# Substitutions in an antibody Fv against ribosomal protein uL14m

Target, large ribosomal subunit protein uL14m of *Schizosaccharomyces pombe*: MIGLKGILKVIDNSGATLAECIRVVRAGKFASLGDEVVVVVKKARSGSSVTAANKVKRGDIHHAIIVRTKSPVRRPDGRYVRFDDNACVLVNKECEPLGTRILSVVANELRTKHHTKIASLAPRTI

Starting Fv: VH: QVQLVQSGAEVKKPGASVKVSCKASGYTFLDLWMHWVRQAPGQGLEWMGRINPFTGLTKYAPRLQDRVTMTRDTSTSTVYMELSSLRSEDTAVYYCARGADLYPFVYWGQGTTVTVSS VL: DVVMTQSPLSLPVTLGQPASISCKSSQSLVEGNGPAYLHWFQQRPGQSPRRLIYKVSNRDSGVPDRFSGSGSGTDFTLKISRVEAEDVGVYYCMQSKYSPYTFGQGTRLEIK

Structure prediction before any mutation:
């Protein structure tokens, strides 16, 4: 579960690499897989990228969807899944990805939580 | 260095369709959105839509969504914009442009003049 | 759609003098406490548009520092501290917070 000041790895190609949760969007203190948070970008890729497109910069505020958590998540078959890290994808207000692709795996729960656009950008769901 | 090279000028009759191409040079084809923006003679700029070149997913301006189709060919790093049921008001310069979703239009093509006349 | 309104639409300026262009949006372009999604473009005669400034005040690479942007919420300004002959053209503001993206009507800058 992710609360205020929680650190998230950004796994899309938006330009950000680390983000810090500054607000949980829904009512409640903590966010889990598929939940929307507001983040501040803590680390971004250097401006030496060949794309010259305006990448997301350190200090920018964006919405994000949580796509992996260290916290165990119970699945319908009674098994639990947990990841080695907490990760997110940056989105606009309509929960559409800012980047064009996701660079690593995301939790399969995103499909059941109506984030099929995000799940479709990932190389794998687990 | 990113360059966007568009297909040549076209003259069309009302009711026809036009398909404009935009070829991106460089390694970044899949990493940035491709947008289309048009400009009628003596007028301002109008955003038409965008395509995700990695997935092929599109978003179109509501005024045009019934008539515009955007596709891409990843093997040639090319995006296509097709506008059907052309009218005289579709006479414009059509630009492709690249950028992030919230910071669009960093790179611009040279423009393609489309003239719709009877 | 978010309506973007520029003023003035025609701006004759003497070389070396400052110029100022206003842009107003029909809705707030700010997300939370972050910068507004308001950008400025320049179109020189016979050329494609060029982005000058993104997110209100961030100059793109290669844009002279005589260009500056400011504003918040719904009211934004592009300033040129000393107009040069190469600055002739049409300037557009544009918002990217809401779909569809929308541009102002343009401001034609001319040298007197």
């Amino acid at each position: 579960m992710i609360g205020l000041k929680g650190i998230l790895k950004v796994i899309d190609n938006s330009g950000a690499t680390l983000a810090e949760c500054i607000r949980v969007v829904r009512a409640g203190k903590f966010a889990s897989l598929g939940d929307e948070v507001v983040v501040v970008v803590k680390k971004a890729r250097s401006g030496s990228s060949v794309t010259a497109a305006n990448k997301v910069k350190r200090g920018d505020i964006h919405h994000a969807i949580i796509v992996r958590t260290k916290s165990p998540v119970r699945r319908p078959d009674g098994r639990y899944v947990r990841f080695d890290d907490n990760a997110c994808v940056l989105v606009n207000k309509e929960c559409e990805p800012l980047g064009t692709r996701i660079l690593s795996v995301v939790a399969n729960e995103l499909r059941t939580k109506h984030h099929t656009k995000i799940a479709s950008l990932a190389p794998r769901t687990i | 260095q990113v360059q966007l090279v568009q297909s040549g000028a076209e003259v069309k009759k009302p009711g026809a369709s036009v398909k404009v191409s935009c070829k991106a040079s460089g390694y970044t084809f899949l990493d940035l959105w491709m947008h289309w923006v048009r400009q009628a003679p003596g007028q301002g700029l109008e955003w038409m839509g965008r395509i995700n070149p990695f997935t092929g997913l599109t978003k179109y301006a509501p005024r045009l969504q019934d008539r515009v189709t955007m596709t891409r060919d990843t093997s040639t790093s090319t995006v296509y914009m097709e506008l059907s049921s052309l009218r005289s008001e579709d006479t414009a310069v059509y630009y492709c442009a690249r950028g992030a979703d919230l910071y669009p239009f960093v790179y611009w093509g040279q423009g393609t003049t489309v003239t719709v006349s009877s | 759609d978010v309506v973007m309104t520029q003023s003035p639409l025609s701006l004759p300026v003497t070389l070396g003098q400052p110029a100022s262009i206003s842009c107003k949006s029909s809705q707030s372009l700010v997300e939370g406490n972050g910068p507004a999604y308001l950008h400025w473009f320049q179109q020189r005669p016979g050329q494609s548009p060029r982005r000058l400034i993104y997110k209100v005040s961030n100059r793109d690479s290669g844009v002279p520092d005589r260009f500056s942007g400011s504003g918040s919420g719904t009211d934004f300004t592009l300033k040129i501290s000393r107009v040069e002959a190469e600055d002739v053209g049409v300037y557009y503001c544009m918002q990217s917070k809401y779909s569809p993206y929308t541009f102002g009507q343009g401001t034609r800058l001319e040298i007197k």

The heavy chain lies across target Leu98 to Arg101 and Ala53 to Val56, and pairs basic side chains with target Glu94 and Glu96. The light chain reaches target Lys57, Asp60, His63 and Lys93.

Numbering runs sequentially along each chain. Every structure and binding outcome here is computed, and none is measured.

## CDR-H3 and the light-chain loops

Problem 1. Is heavy p.Tyr107Asn with light p.Tyr37Leu and p.Asp60Leu worth pursuing for binding?

Solution. Not for predicted binding, which is about unchanged, so the start remains the running best. Both tyrosines only graze the target, and none of the replacements makes steady contact. The pose shifts, trading some contacts for others.

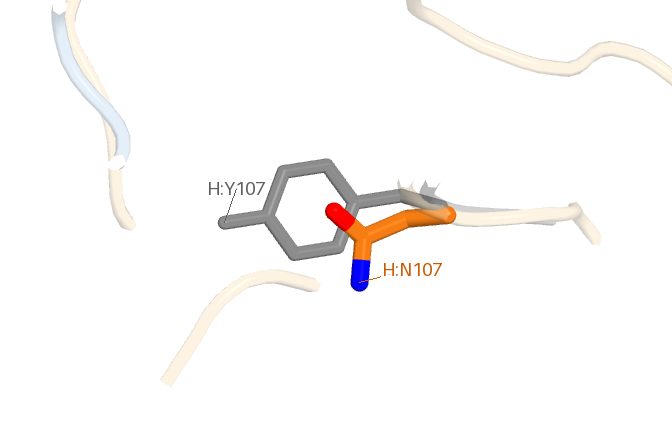
Heavy p.Tyr107Asn, old binder overlaid on the new pose, with the old side chain gray, the new orange, and no target residue (blue elsewhere) near enough to draw. The close-ups each come from a single predicted structure, whose polar contacts are dashed; the text counts only contacts that most of the models share.

Problem 2. If built, would heavy p.Tyr103Leu beat the running best?

Solution. Probably not; they are predicted to be even. Tyrosine lies against target Asn54, Lys55 and Val56 and hydrogen-bonds to Asp60. Leucine keeps only the Lys55 contact, suggesting the ring is dispensable.

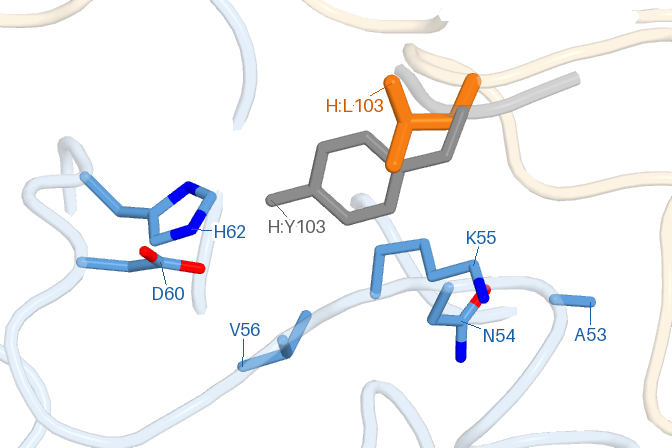
Heavy p.Tyr103Leu beside target Asn54, Lys55, Val56 and Asp60.

Problem 3. What binding outcome is expected from light p.Asn33Tyr?

Solution. Likely comparable to the running best. Asparagine brushes target Ile61, and the larger tyrosine finds no lasting partner.

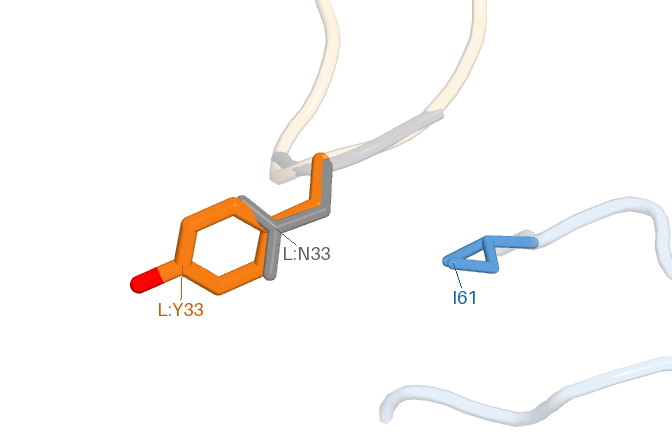
Light p.Asn33Tyr near target Ile61.

## The heavy-chain loops around target Thr100 and Ala53

Problem 4. Can heavy p.Leu30Asp, p.Asn52Gln and p.Leu102Asn together be regarded as beneficial?

Solution. No, they are predicted to be severely detrimental. Beforehand, heavy Leu30 and Asn52 hydrogen-bond with target Thr100, and heavy Leu102 rests on target Leu98. The variant cannot be placed reliably. Disturbed hydrogen bonding or nonpolar packing could explain this, but no single substitution can be blamed.

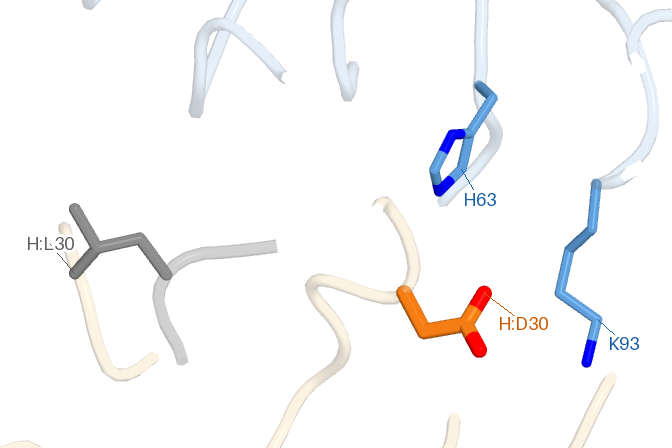
Heavy p.Leu30Asp with target His63 and Lys93, old binder overlaid on the new pose.

Problem 5. Does heavy p.Asp31Gln retain, exceed or fall short of the running best's binding?

Solution. In the prediction, it probably falls short. Aspartate forms a salt bridge with target Arg101, whereas neutral glutamine only skims target Asn13 and Thr100. The pose shifts, and neighbouring hydrogen bonds to target Leu98 and Thr100 disappear.

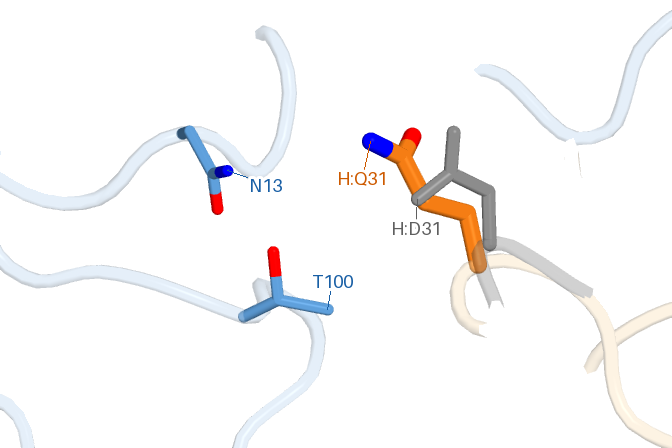
Heavy p.Asp31Gln with target Asn13 and Thr100, old binder overlaid on the new pose.

Problem 6. What is the net effect of heavy p.Asp31Glu?

Solution. Essentially none is predicted. Glutamate preserves the bridge to target Arg101. Set beside glutamine, this suggests that charge matters more here than length.

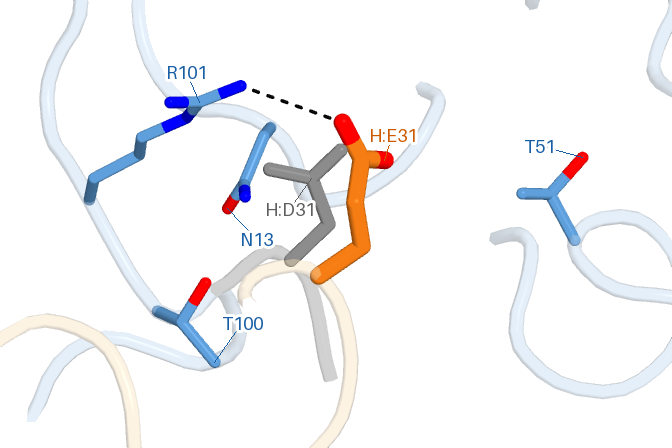
Heavy p.Asp31Glu beside target Asn13, Thr100 and Arg101.

Problem 7. Is heavy p.Val106Asp worth pursuing?

Solution. Yes, it is predicted to bind better and becomes the running best. Valine touches target Ala53, while aspartate has no stable target partner. The pose shifts and sheds contacts with target Leu98 and Lys57, so the contacts do not explain the gain.

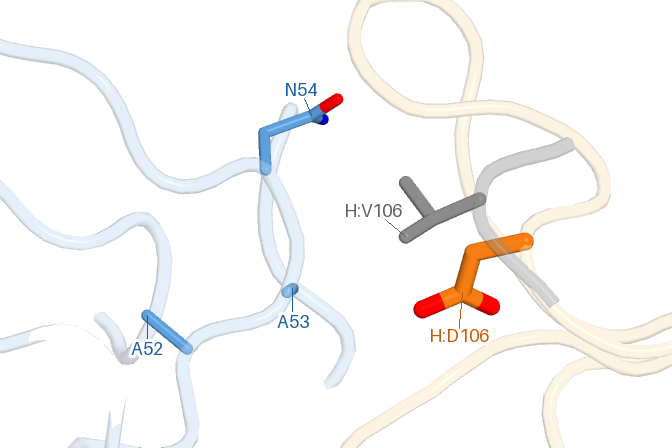
Heavy p.Val106Asp near target Ala52, Ala53 and Asn54.

Problem 8. If built, would heavy p.Trp33Phe beat the running best?

Solution. Most likely, yes, by prediction, and it is carried forward. Both rings cover target Leu98, Gly99 and Thr100. The smaller one may let nearby residues settle, since heavy Leu102 regains target Leu98 and heavy Tyr103 meets target Asn54.

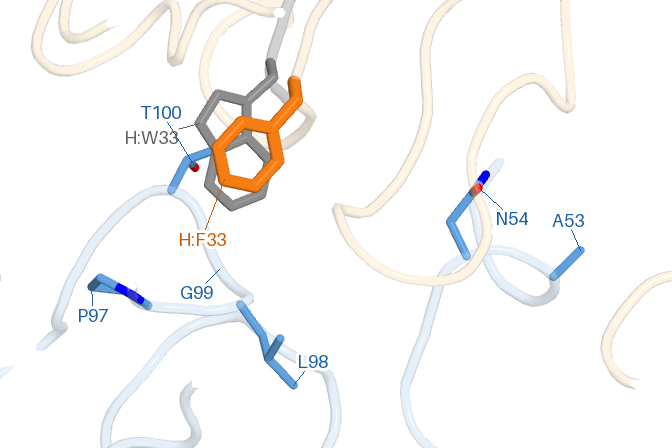
Heavy p.Trp33Phe beside target Leu98, Gly99 and Thr100.

## CDR-L3, CDR-H3 and CDR-H2

Problem 9. What outcome is expected from light p.Lys97Asp?

Solution. Binding likely stays comparable. A glancing contact with target Lys93 becomes a salt bridge, but light Glu31 loses its hydrogen bond to target His63, perhaps offsetting the charge match.

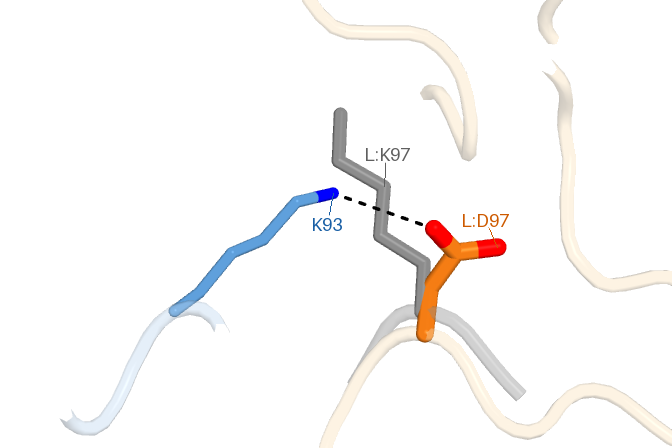
Light p.Lys97Asp beside target Lys93.

Problem 10. Can heavy p.Tyr103Ile be regarded as beneficial?

Solution. No, it is predicted to be inconsequential. Tyrosine spans target Asn54 to Val56, while isoleucine touches only Lys55. As with leucine, a smaller nonpolar side chain seems sufficient.

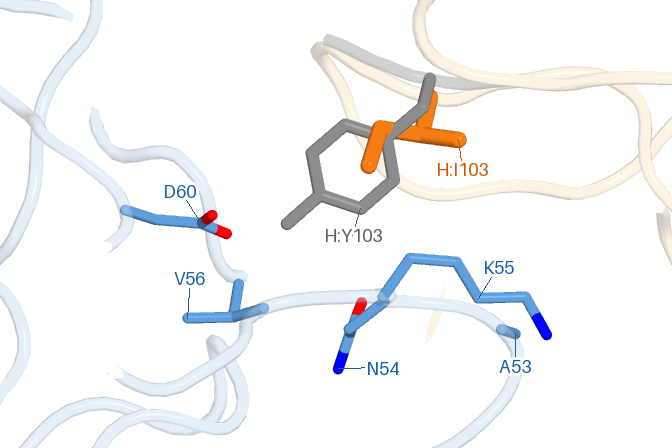
Heavy p.Tyr103Ile beside target Asn54, Lys55 and Val56.

Problem 11. Do heavy p.Asn52Thr and p.Lys59Tyr with light p.Lys97Trp retain, exceed or fall short of the running best's binding?

Solution. They fall far short in the prediction, and no trustworthy pose emerges. Threonine may not reach the target Thr100 backbone as heavy Asn52 does, and tyrosine cannot replace the salt bridges from heavy Lys59 to target Glu94 and Glu96. Tryptophan also adds bulk where lysine grazes target Lys93. These effects cannot be separated.

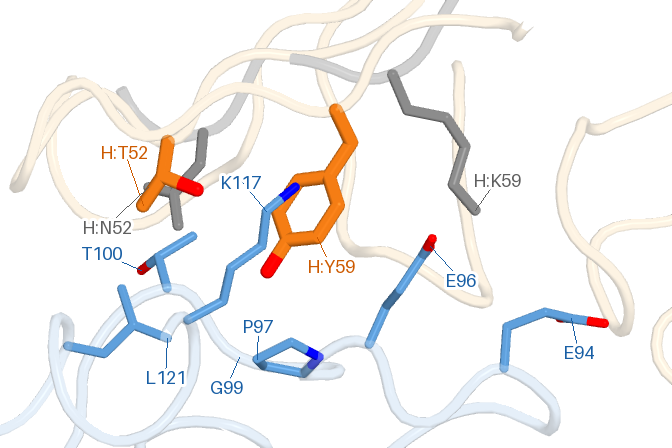
Heavy p.Lys59Tyr and p.Asn52Thr with target Glu94, Glu96 and Thr100.

Problem 12. What is the net effect of heavy p.Thr55Ile?

Solution. Modelled binding stays about level. Both side chains rest against target Leu121, so the threonine hydroxyl appears unnecessary.

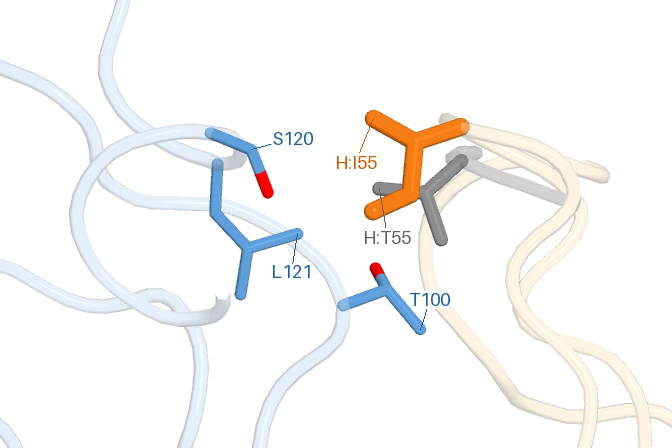
Heavy p.Thr55Ile beside target Thr100, Ser120 and Leu121.

## CDR-L1 and the other contact loops

Problem 13. Are light p.Glu31His, p.Pro35Lys and p.Lys97Glu together worth pursuing?

Solution. Not for binding, which is computed to be about unchanged. Histidine gives up the hydrogen bond to target His63 and leans on target Lys93, with which light Glu97 gains a salt bridge. Light position 35 stays out of steady contact.

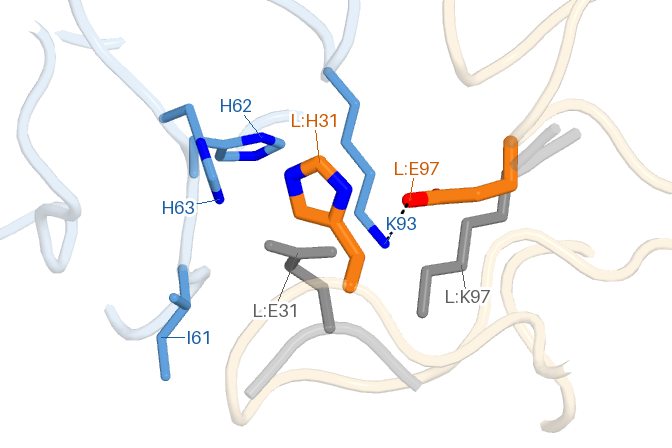
Light p.Glu31His and p.Lys97Glu with target His63 and Lys93.

Problem 14. If built, would heavy p.Leu30Thr with light p.Asn33Glu and p.Lys97Asp beat the running best?

Solution. Most likely, yes; predicted binding improves, and all three are kept. Heavy Thr30 preserves the backbone hydrogen bond to target Thr100. In place of marginal contacts, light Glu33 bridges to target Arg23 and touches Val38, while light Asp97 bridges to target Lys93. Since light Asp97 alone is neutral in step 9, the Arg23 pairing is a plausible contributor, though it is not isolated.

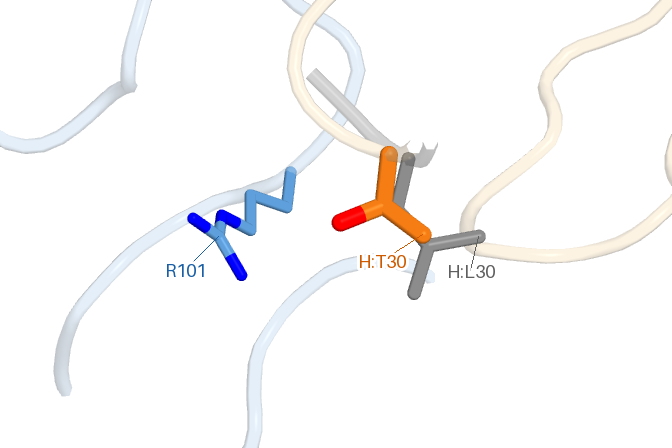
Heavy p.Leu30Thr near target Arg101.

Problem 15. What outcome is expected from light p.Gly34Ile?

Solution. Likely comparable binding, so glycine stays. It scarcely reaches target Ile61, whereas isoleucine nestles against Ile61, His62, His63 and Lys93. Lost heavy-chain contacts with target Thr100 and Leu121 may cancel that added packing.

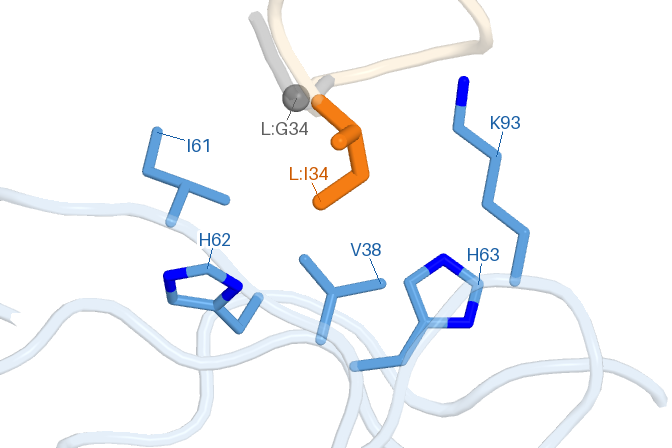
Light p.Gly34Ile beside target Ile61, His62, His63 and Lys93.

Problem 16. Can heavy p.Tyr103Val with light p.Glu33Asp and p.Gly34Ile be regarded as beneficial?

Solution. No, the set is predicted to make little difference. Valine contacts target Lys55 instead of Asn54, the shorter acid still reaches target Arg23, and isoleucine adds contact with target His62, His63 and Lys93.

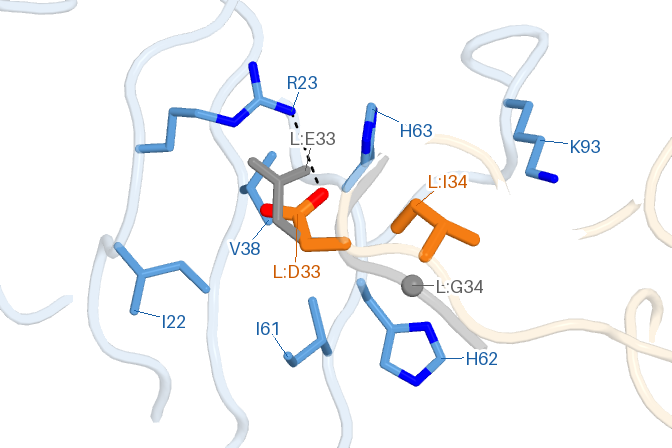
Light p.Glu33Asp and p.Gly34Ile with target Arg23, Val38, His63 and Lys93.

## Around target Lys93 and Leu98

Problem 17. Does heavy p.Asp101Met retain, exceed or fall short of the running best's binding?

Solution. It slightly exceeds it in the prediction and is kept. Aspartate hydrogen-bonds to target Asn92 and touches Leu98, but sits near acidic Glu96. Methionine keeps only the Leu98 contact. Relieving repulsion and offering leucine a nonpolar partner may just outweigh losing that hydrogen bond and the bridge from heavy Lys59 to target Glu94.

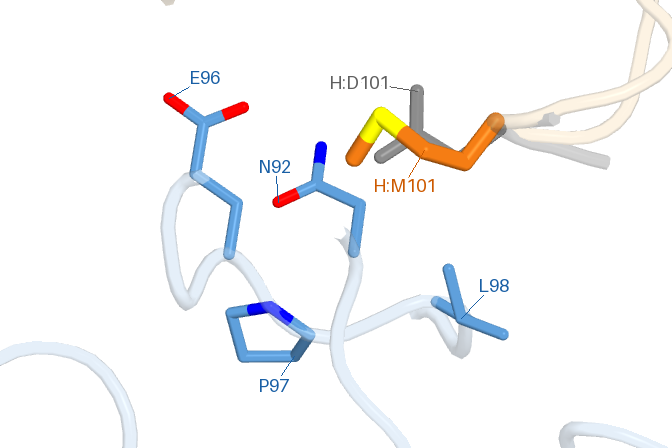
Heavy p.Asp101Met beside target Asn92, Glu96 and Leu98.

Problem 18. What is the net effect of light p.Tyr98Gln?

Solution. No net effect is predicted. Tyrosine lightly touches target Lys93 and Glu94, and glutamine just brushes Glu94, so little seems at stake.

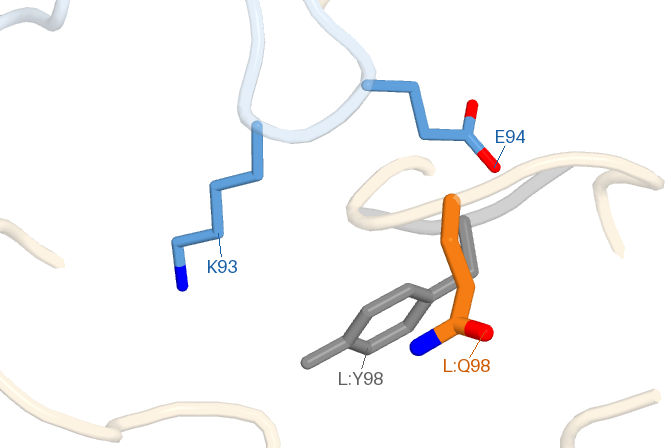
Light p.Tyr98Gln near target Lys93 and Glu94.

Problem 19. Is light p.Gly34Ile worth pursuing on the present running best?

Solution. Yes, it is predicted to bind slightly better and is kept. Where glycine makes no steady contact, isoleucine again meets target Ile61, His62, His63 and Lys93. With heavy Met101 now present, the contact losses of step 15 do not recur, which may explain the small difference.

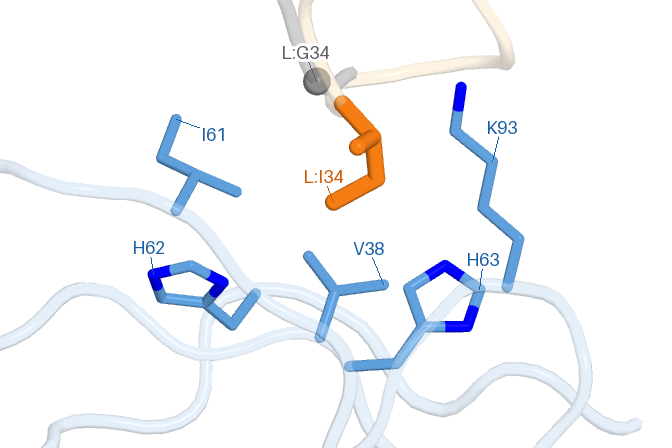
Light p.Gly34Ile with target Val38, Ile61, His62, His63 and Lys93.

## The whole interface

The best design carries heavy p.Leu30Thr, p.Trp33Phe, p.Asp101Met and p.Val106Asp, with light p.Asn33Glu, p.Gly34Ile and p.Lys97Asp. It is predicted to bind far better than the start, through a confidently modelled interface.

Final Fv: VH: QVQLVQSGAEVKKPGASVKVSCKASGYTFTDLFMHWVRQAPGQGLEWMGRINPFTGLTKYAPRLQDRVTMTRDTSTSTVYMELSSLRSEDTAVYYCARGAMLYPFDYWGQGTTVTVSS VL: DVVMTQSPLSLPVTLGQPASISCKSSQSLVEGEIPAYLHWFQQRPGQSPRRLIYKVSNRDSGVPDRFSGSGSGTDFTLKISRVEAEDVGVYYCMQSDYSPYTFGQGTRLEIK

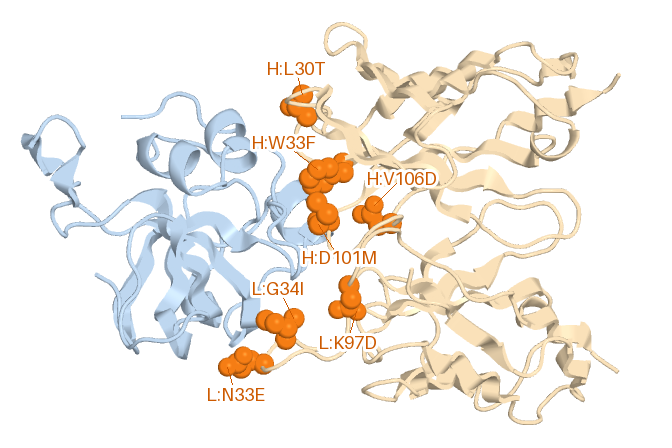
The final complex, with the target pale blue, the binder pale orange, and side chains that differ from the start as orange spheres.

The predictions favor a heavy chain seated on target Leu98 to Arg101. Heavy Phe33 covers target Gly99 and Thr100, heavy Asn52 hydrogen-bonds to the backbone there, and nonpolar heavy Met101 and Leu102 meet target Leu98. Aspartate is preferred to valine at heavy 106, for reasons the contacts leave open.

Around this core, they favor complementary charges: acids at heavy 31, light 33 and light 97 facing target Arg101, Arg23 and Lys93, although the last brings no gain alone. Basic heavy Arg50 and Lys59 face target Glu96. Isoleucine at light 34 offers a small, context-dependent benefit, while heavy 55, heavy 103 and light 98 tolerate the replacements tried.

The predictions argue against an acid at heavy 101 and, less firmly, against neutralizing heavy 31. Changing heavy Asn52 also calls for caution: both severe losses include it, although always alongside other substitutions.